User: What surface does this nanobody cover on its target, the ribosomal silencing factor RsfS from Cyanobacteriota?

Target: MLDQTQIQYTTNSPSTVGTSPDETRPLALTIAQAAEDRKGDNIVLLRVSEVCYLADYFVIVTGFSNVQVRAISAEIADQVEEQWQRLPLRVEGQSDASWVVMDYGDVIVHILKPQEREFYNLEAFWGHAERINFSTAPRG

Starting nanobody: QLQLVESGGGLVQAGGSMRLSCAASGSISGYVMGWHRQAPGKQRELVAAINDGGTYYDDSVKGRFTISRDNTKNTVYLQMNSLKVEDTAVYYCARISPISPRRNYWGQGTQVTVSS

Expert: It covers a largely hydrophobic surface with a charged edge. The binder's CDR1 and CDR2 loops lie against target F119, Y120 and F125, while CDR3 reaches across target W126, C52, L54 and W99 to R90 and E92. Numbering runs sequentially along each chain, without an antibody scheme. All structures and shifts in binding described here are computed, not measured.

User: The first round changes the binder's S to G at position 97 and R to L at position 102. What happens?

Expert: In CDR3, S97 grazes target W99, while R102 lies against the like-charged target R90 and makes a backbone hydrogen bond to target E92. Predicted affinity falls sharply. The model finds no reliable placement for the variant. Glycine may loosen the loop, or leucine may suit the charged edge poorly.

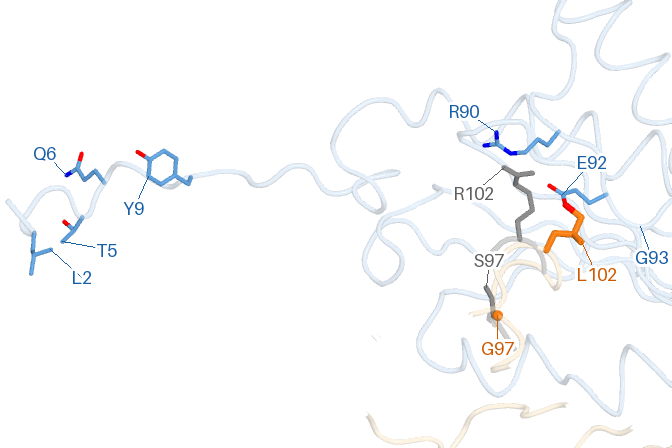
Changes S to G at position 97 and R to L at position 102 near target R90 and E92, with old side chains gray, new ones orange and target residues blue. These views use one predicted model apiece and draw its polar contacts as dashes; the text counts only contacts that most of the models share.

User: What about R to Y at position 103?

Expert: R103, in CDR3, rests on target L54. Predicted affinity rises, making this the best design so far. Tyrosine keeps that contact, and its ring plausibly suits leucine better than a charged side chain does. The binder also shifts: its Y56 gains a hydrogen bond to target E116, while its R102 lets go of target E92.

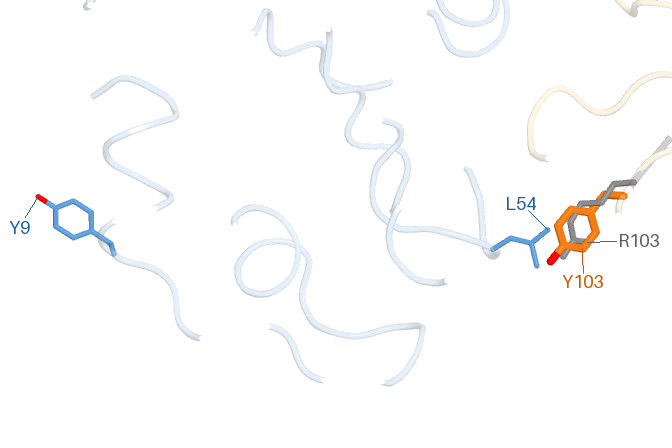
R to Y at position 103, with target Y9 and L54.

User: Keeping Y103, what follows from V to M at position 32 and T to W at position 55?

Expert: V32 in CDR1 sits against target F119 and Y120, and T55 in CDR2 only brushes that F119. The variant is much less likely to bind, by the model. It has no dependable pose. Both side chains grow, so crowding is possible at either site.

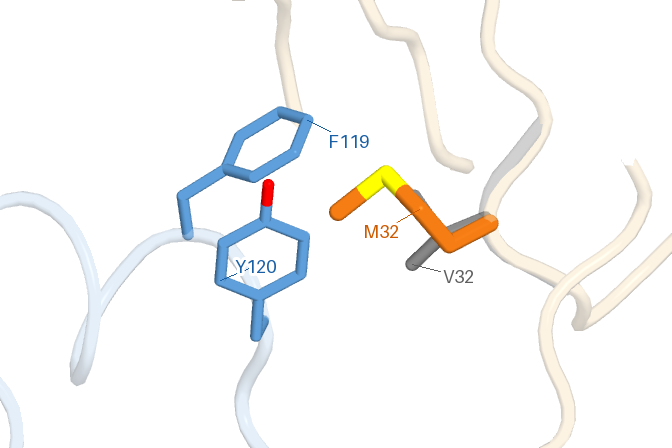
V to M at position 32, overlaid on the earlier pose beside target F119 and Y120.

User: And Y to L at position 103?

Expert: Y103 leans on target L54. Predicted affinity drops steeply. Leucine makes no lasting contact, and the binder moves, losing packing between its Y56 and target E116 and between its I99 and target C52. Hydrophobicity alone seems insufficient here.

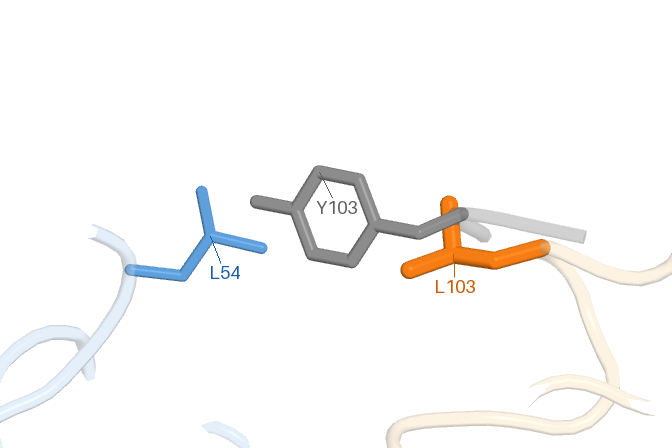
Y to L at position 103, beside target L54.

User: How about I to A at position 99 with Y to P at position 103?

Expert: I99 in CDR3 nestles among target C52, F58 and W126, and Y103 covers target L54. There is a large fall in predicted affinity. Alanine only skims the pocket, proline holds no steady contact, and binder P98 loses its backbone hydrogen bond to target W126. An underfilled pocket and a distorted loop could both contribute.

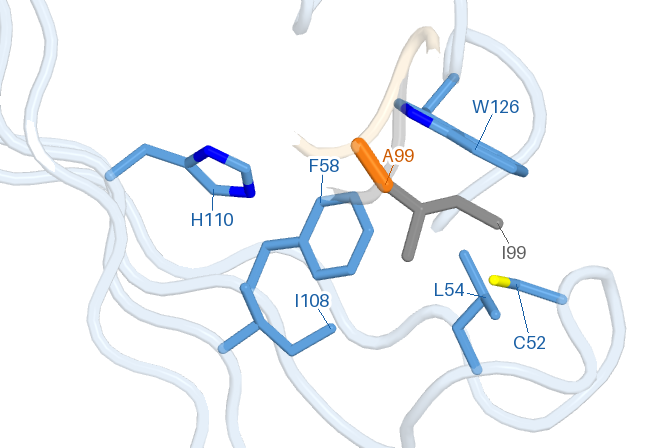
I to A at position 99, among target C52, F58 and W126.

User: What does Y to I at position 103 do?

Expert: It replaces the ring lying on target L54. By the model, this design is far less likely to bind. No convincing complex emerges; perhaps the shorter, branched isoleucine cannot reach where tyrosine does.

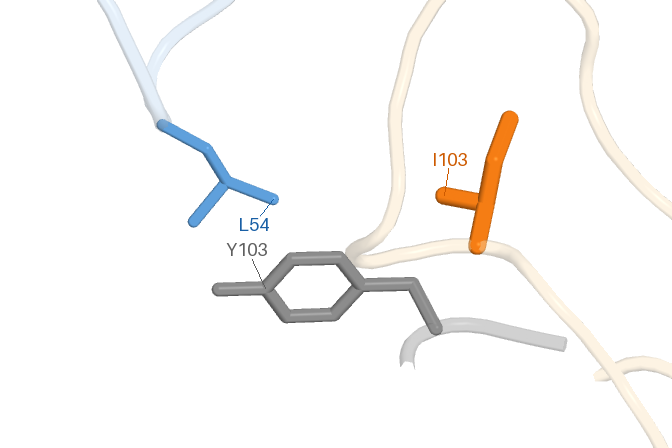
Y to I at position 103, overlaid on the earlier pose beside target L54.

User: Next come V to P at position 32 and I to N at position 50.

Expert: Binder V32 contacts target F119 and Y120, while I50 in CDR2 hardly meets that F119. Predicted affinity falls a long way. The pose is uncertain. Proline removes a backbone hydrogen bond donor and asparagine replaces a hydrophobic side chain, so either might disturb the binder's local shape.

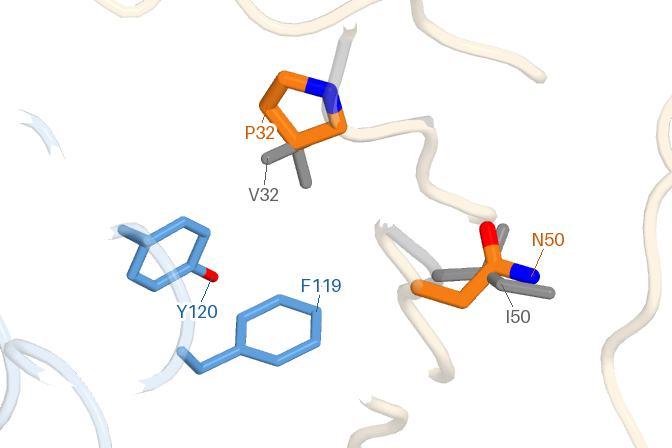
V to P at position 32 and I to N at position 50, overlaid on the earlier pose near target F119 and Y120.

User: What of P to L at position 98 with Y to R at position 103?

Expert: P98 in CDR3 presses against target F125 and W126, its backbone hydrogen bonding to the latter, and Y103 touches target L54. The pair lowers predicted affinity greatly. In a shifted pose, L98 meets target Y120, L122 and F125 but loses W126. R103 still reaches target L54, while binder I99 leaves target C52 and F58. Arginine already fared worse than tyrosine, and leucine may also displace the loop.

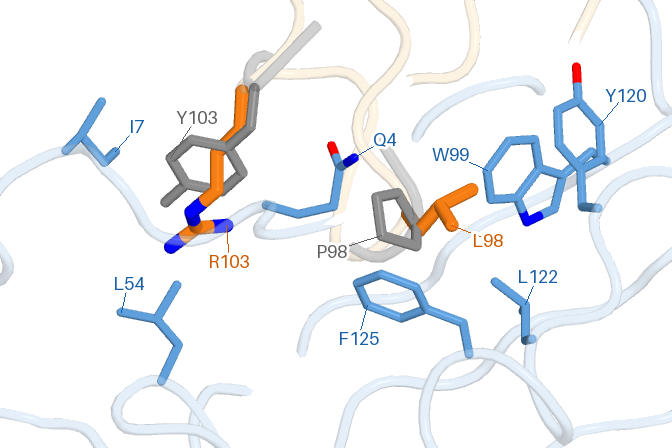
P to L at position 98 and Y to R at position 103, with target L54, Y120, L122 and F125.

User: Suppose a round combines Y to S at position 56, I to L at position 99 and Y to G at position 103?

Expert: Y56 in CDR2 lies along target Q115, E116 and F119, hydrogen bonding to E116. Binder I99 contacts target C52, F58 and W126, and Y103 meets target L54. The model makes this variant much less likely to bind and cannot place it reliably. Losing two aromatic rings is a plausible cause, though leucine's own effect cannot be separated.

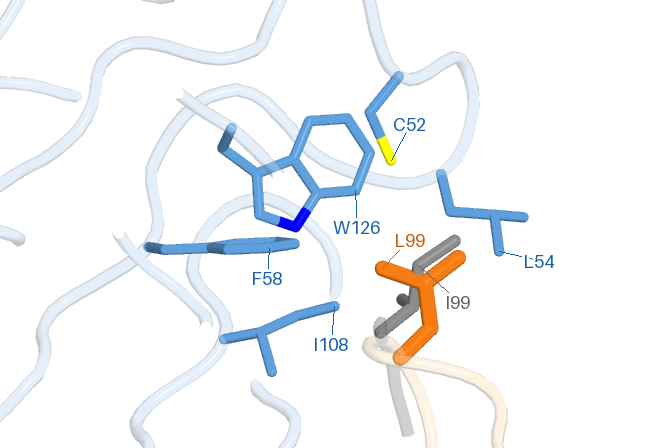
I to L at position 99, with target C52, F58 and W126.

User: And T to H at position 55 alone?

Expert: Binder T55 has only a glancing contact with target F119. Predicted affinity falls heavily. Histidine touches just as lightly, but the pose shifts. Binder S100 gains a hydrogen bond to target E92, while binder Y56 and I99 lose target E116 and C52, respectively. The local contact does not explain this movement.

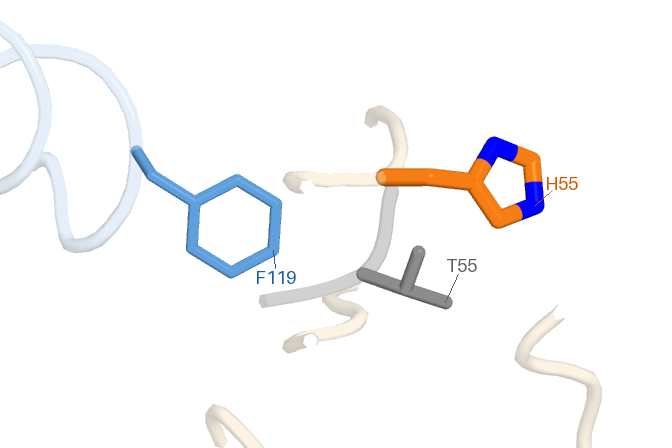
T to H at position 55, beside target F119.

User: How does V to L at position 32 fare?

Expert: Binder V32 fits against target F119 and Y120. With leucine, the design is far less likely to bind, by the model. No trustworthy pose is found. Since a single extra carbon and different branching are enough, the site probably demands a close match in shape.

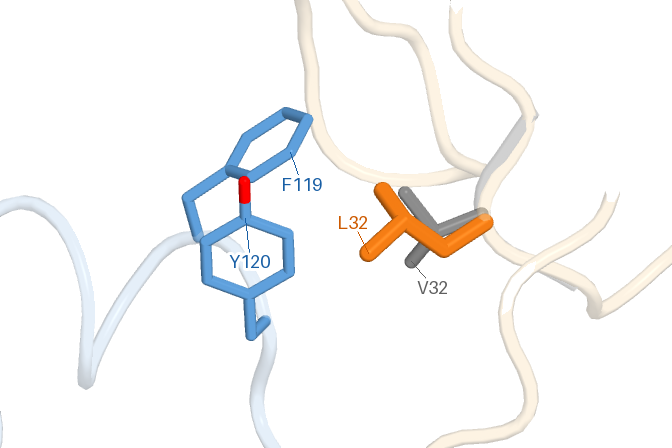
V to L at position 32, overlaid on the earlier pose beside target F119 and Y120.

User: What about G to S at position 54 and I to V at position 99?

Expert: G54 in CDR2 grazes target F119, and binder I99 sits among target C52, F58 and W126. Predicted affinity rises, and both changes join Y103 in the best design so far. Serine still only grazes target F119. Valine trades target C52 for L54, keeps F58 and W126, and makes a backbone hydrogen bond to target H110. Valine may seat the loop better, or serine may steady CDR2; neither is isolated here.

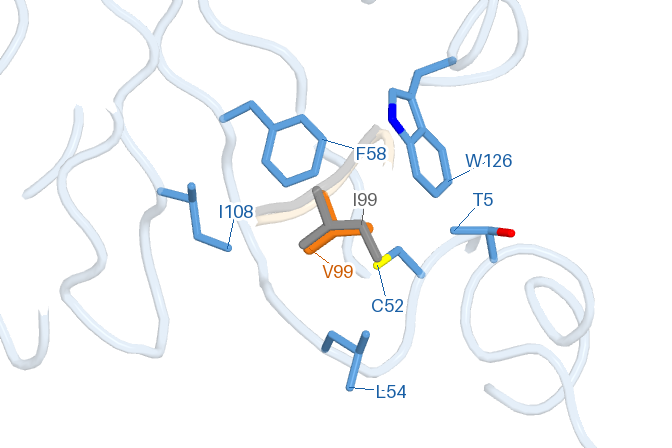
I to V at position 99, among target C52, L54, F58 and W126.

User: From that design, what does P to V at position 98 do?

Expert: Binder P98 lies on target F125 and W126, with a backbone hydrogen bond to W126. Predicted affinity plunges. The model settles on no clear pose. As with leucine, a hydrophobic replacement seems unable to supply the backbone shape that proline sets.

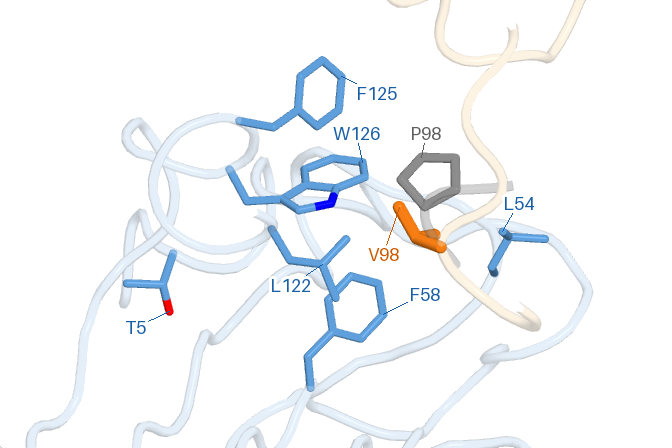
P to V at position 98, near target F125 and W126.

User: And S to G at position 54 with N to A at position 104?

Expert: Binder S54 lightly touches target F119, and N104 in CDR3 has no consistent target contact. This variant is much less likely to bind, by the model. It lacks a reliable pose, which the old contacts do not explain. Earlier designs docked with G54, so N104 may support the loop, although it is not changed alone.

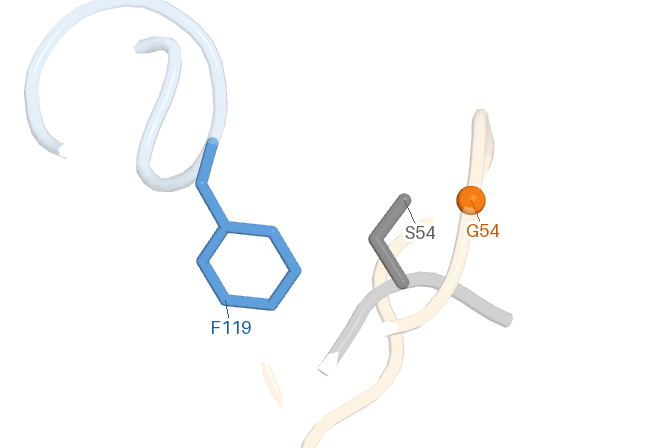
S to G at position 54, beside target F119.

User: What happens with N to R at position 51 and V to I at position 99?

Expert: N51 in CDR2 touches target F119 and hydrogen bonds to its backbone. Binder V99 contacts target L54, F58, W126 and H110. Predicted affinity is essentially unchanged, so the best design so far keeps N51 and V99. Arginine preserves the backbone bond and adds target N121. Isoleucine swaps target L54 for C52 and retains the H110 bond, which therefore does not require valine. Both changes may be tolerated, or their effects may cancel.

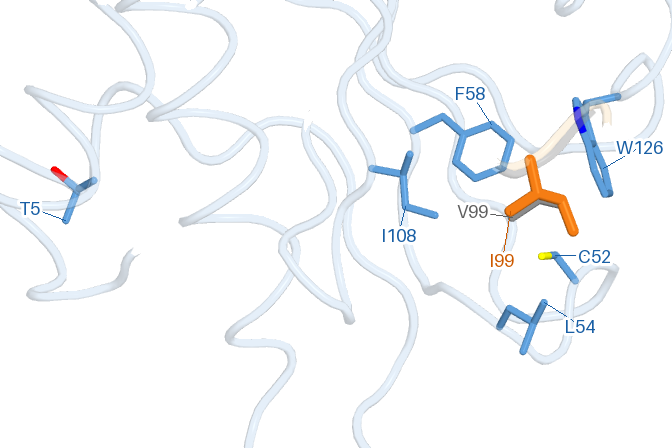
V to I at position 99, among target C52, L54, F58 and W126.

User: How about Y to S at position 31, P to R at position 101 and Y to L at position 105?

Expert: Y31 in CDR1 rests on target F125. In CDR3, P101 meets target E92 and V101, while Y105 has no stable contact. Predicted affinity rises, and all three changes are kept. S31 hydrogen bonds to target T5, and L105 remains without a steady partner. R101 packs against target E92 and W99, forming a salt bridge and a backbone hydrogen bond with E92 and bonding to the backbone of W99. Elsewhere, binder N51 bonds to the backbone of target Y120, binder R95 bonds to target Q8, and binder P98 meets target Y9. Charge pairing and engagement of the target's N-terminal helix may both help, but no single change can take the credit.

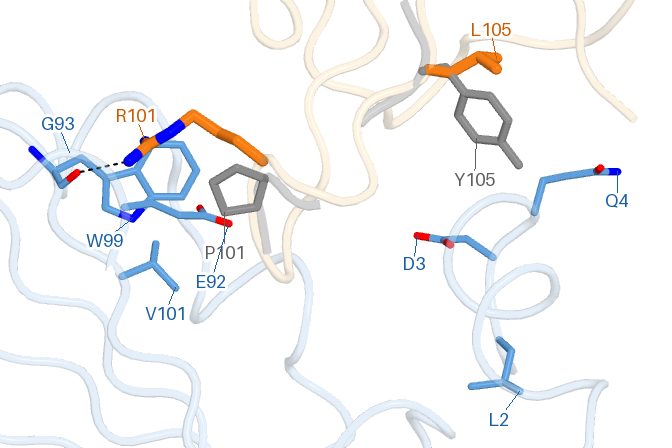
P to R at position 101 and Y to L at position 105, with target E92, W99 and V101.

User: Which design is best overall?

Expert: The one from that round, with predicted affinity far above the start. It carries S31, S54, V99, R101, Y103 and L105.

Final nanobody: QLQLVESGGGLVQAGGSMRLSCAASGSISGSVMGWHRQAPGKQRELVAAINDGSTYYDDSVKGRFTISRDNTKNTVYLQMNSLKVEDTAVYYCARISPVSRRYNLWGQGTQVTVSS

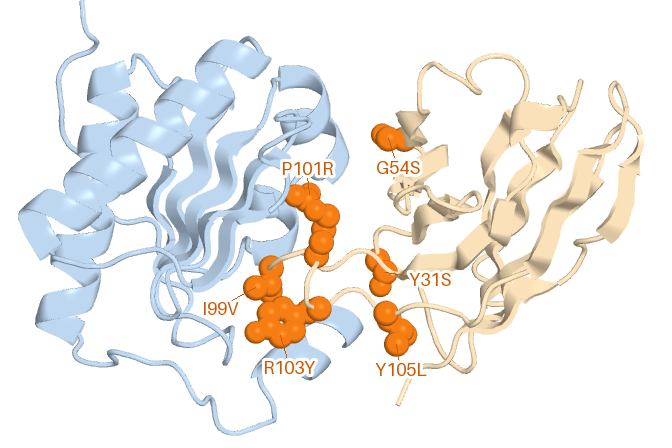
The whole final complex, with the target pale blue, the binder pale orange and side chains that differ from the start as orange spheres.

User: So what does this target want from a binder?

Expert: The predictions favor closely fitted packing with polar contacts around it. In CDR3, that means proline at 98 against target F125 and W126, valine or isoleucine at 99 beside target F58, and tyrosine at 103 on target L54. At target E92 they favor a hydrogen bond from binder S100 and, as part of a combined change, a positive side chain at 101. Around target F119 and Y120, they favor a compact valine at binder position 32, a hydrogen bond donor at 51, and tyrosine at 56 reaching target E116.

They disfavor enlarging binder V32, replacing P98, or putting aliphatic side chains at 103. Alanine at 99 also looks unfavorable, though it appears only in combination. Lightly touching positions deserve care too, since histidine at binder position 55 alone greatly lowers predicted affinity.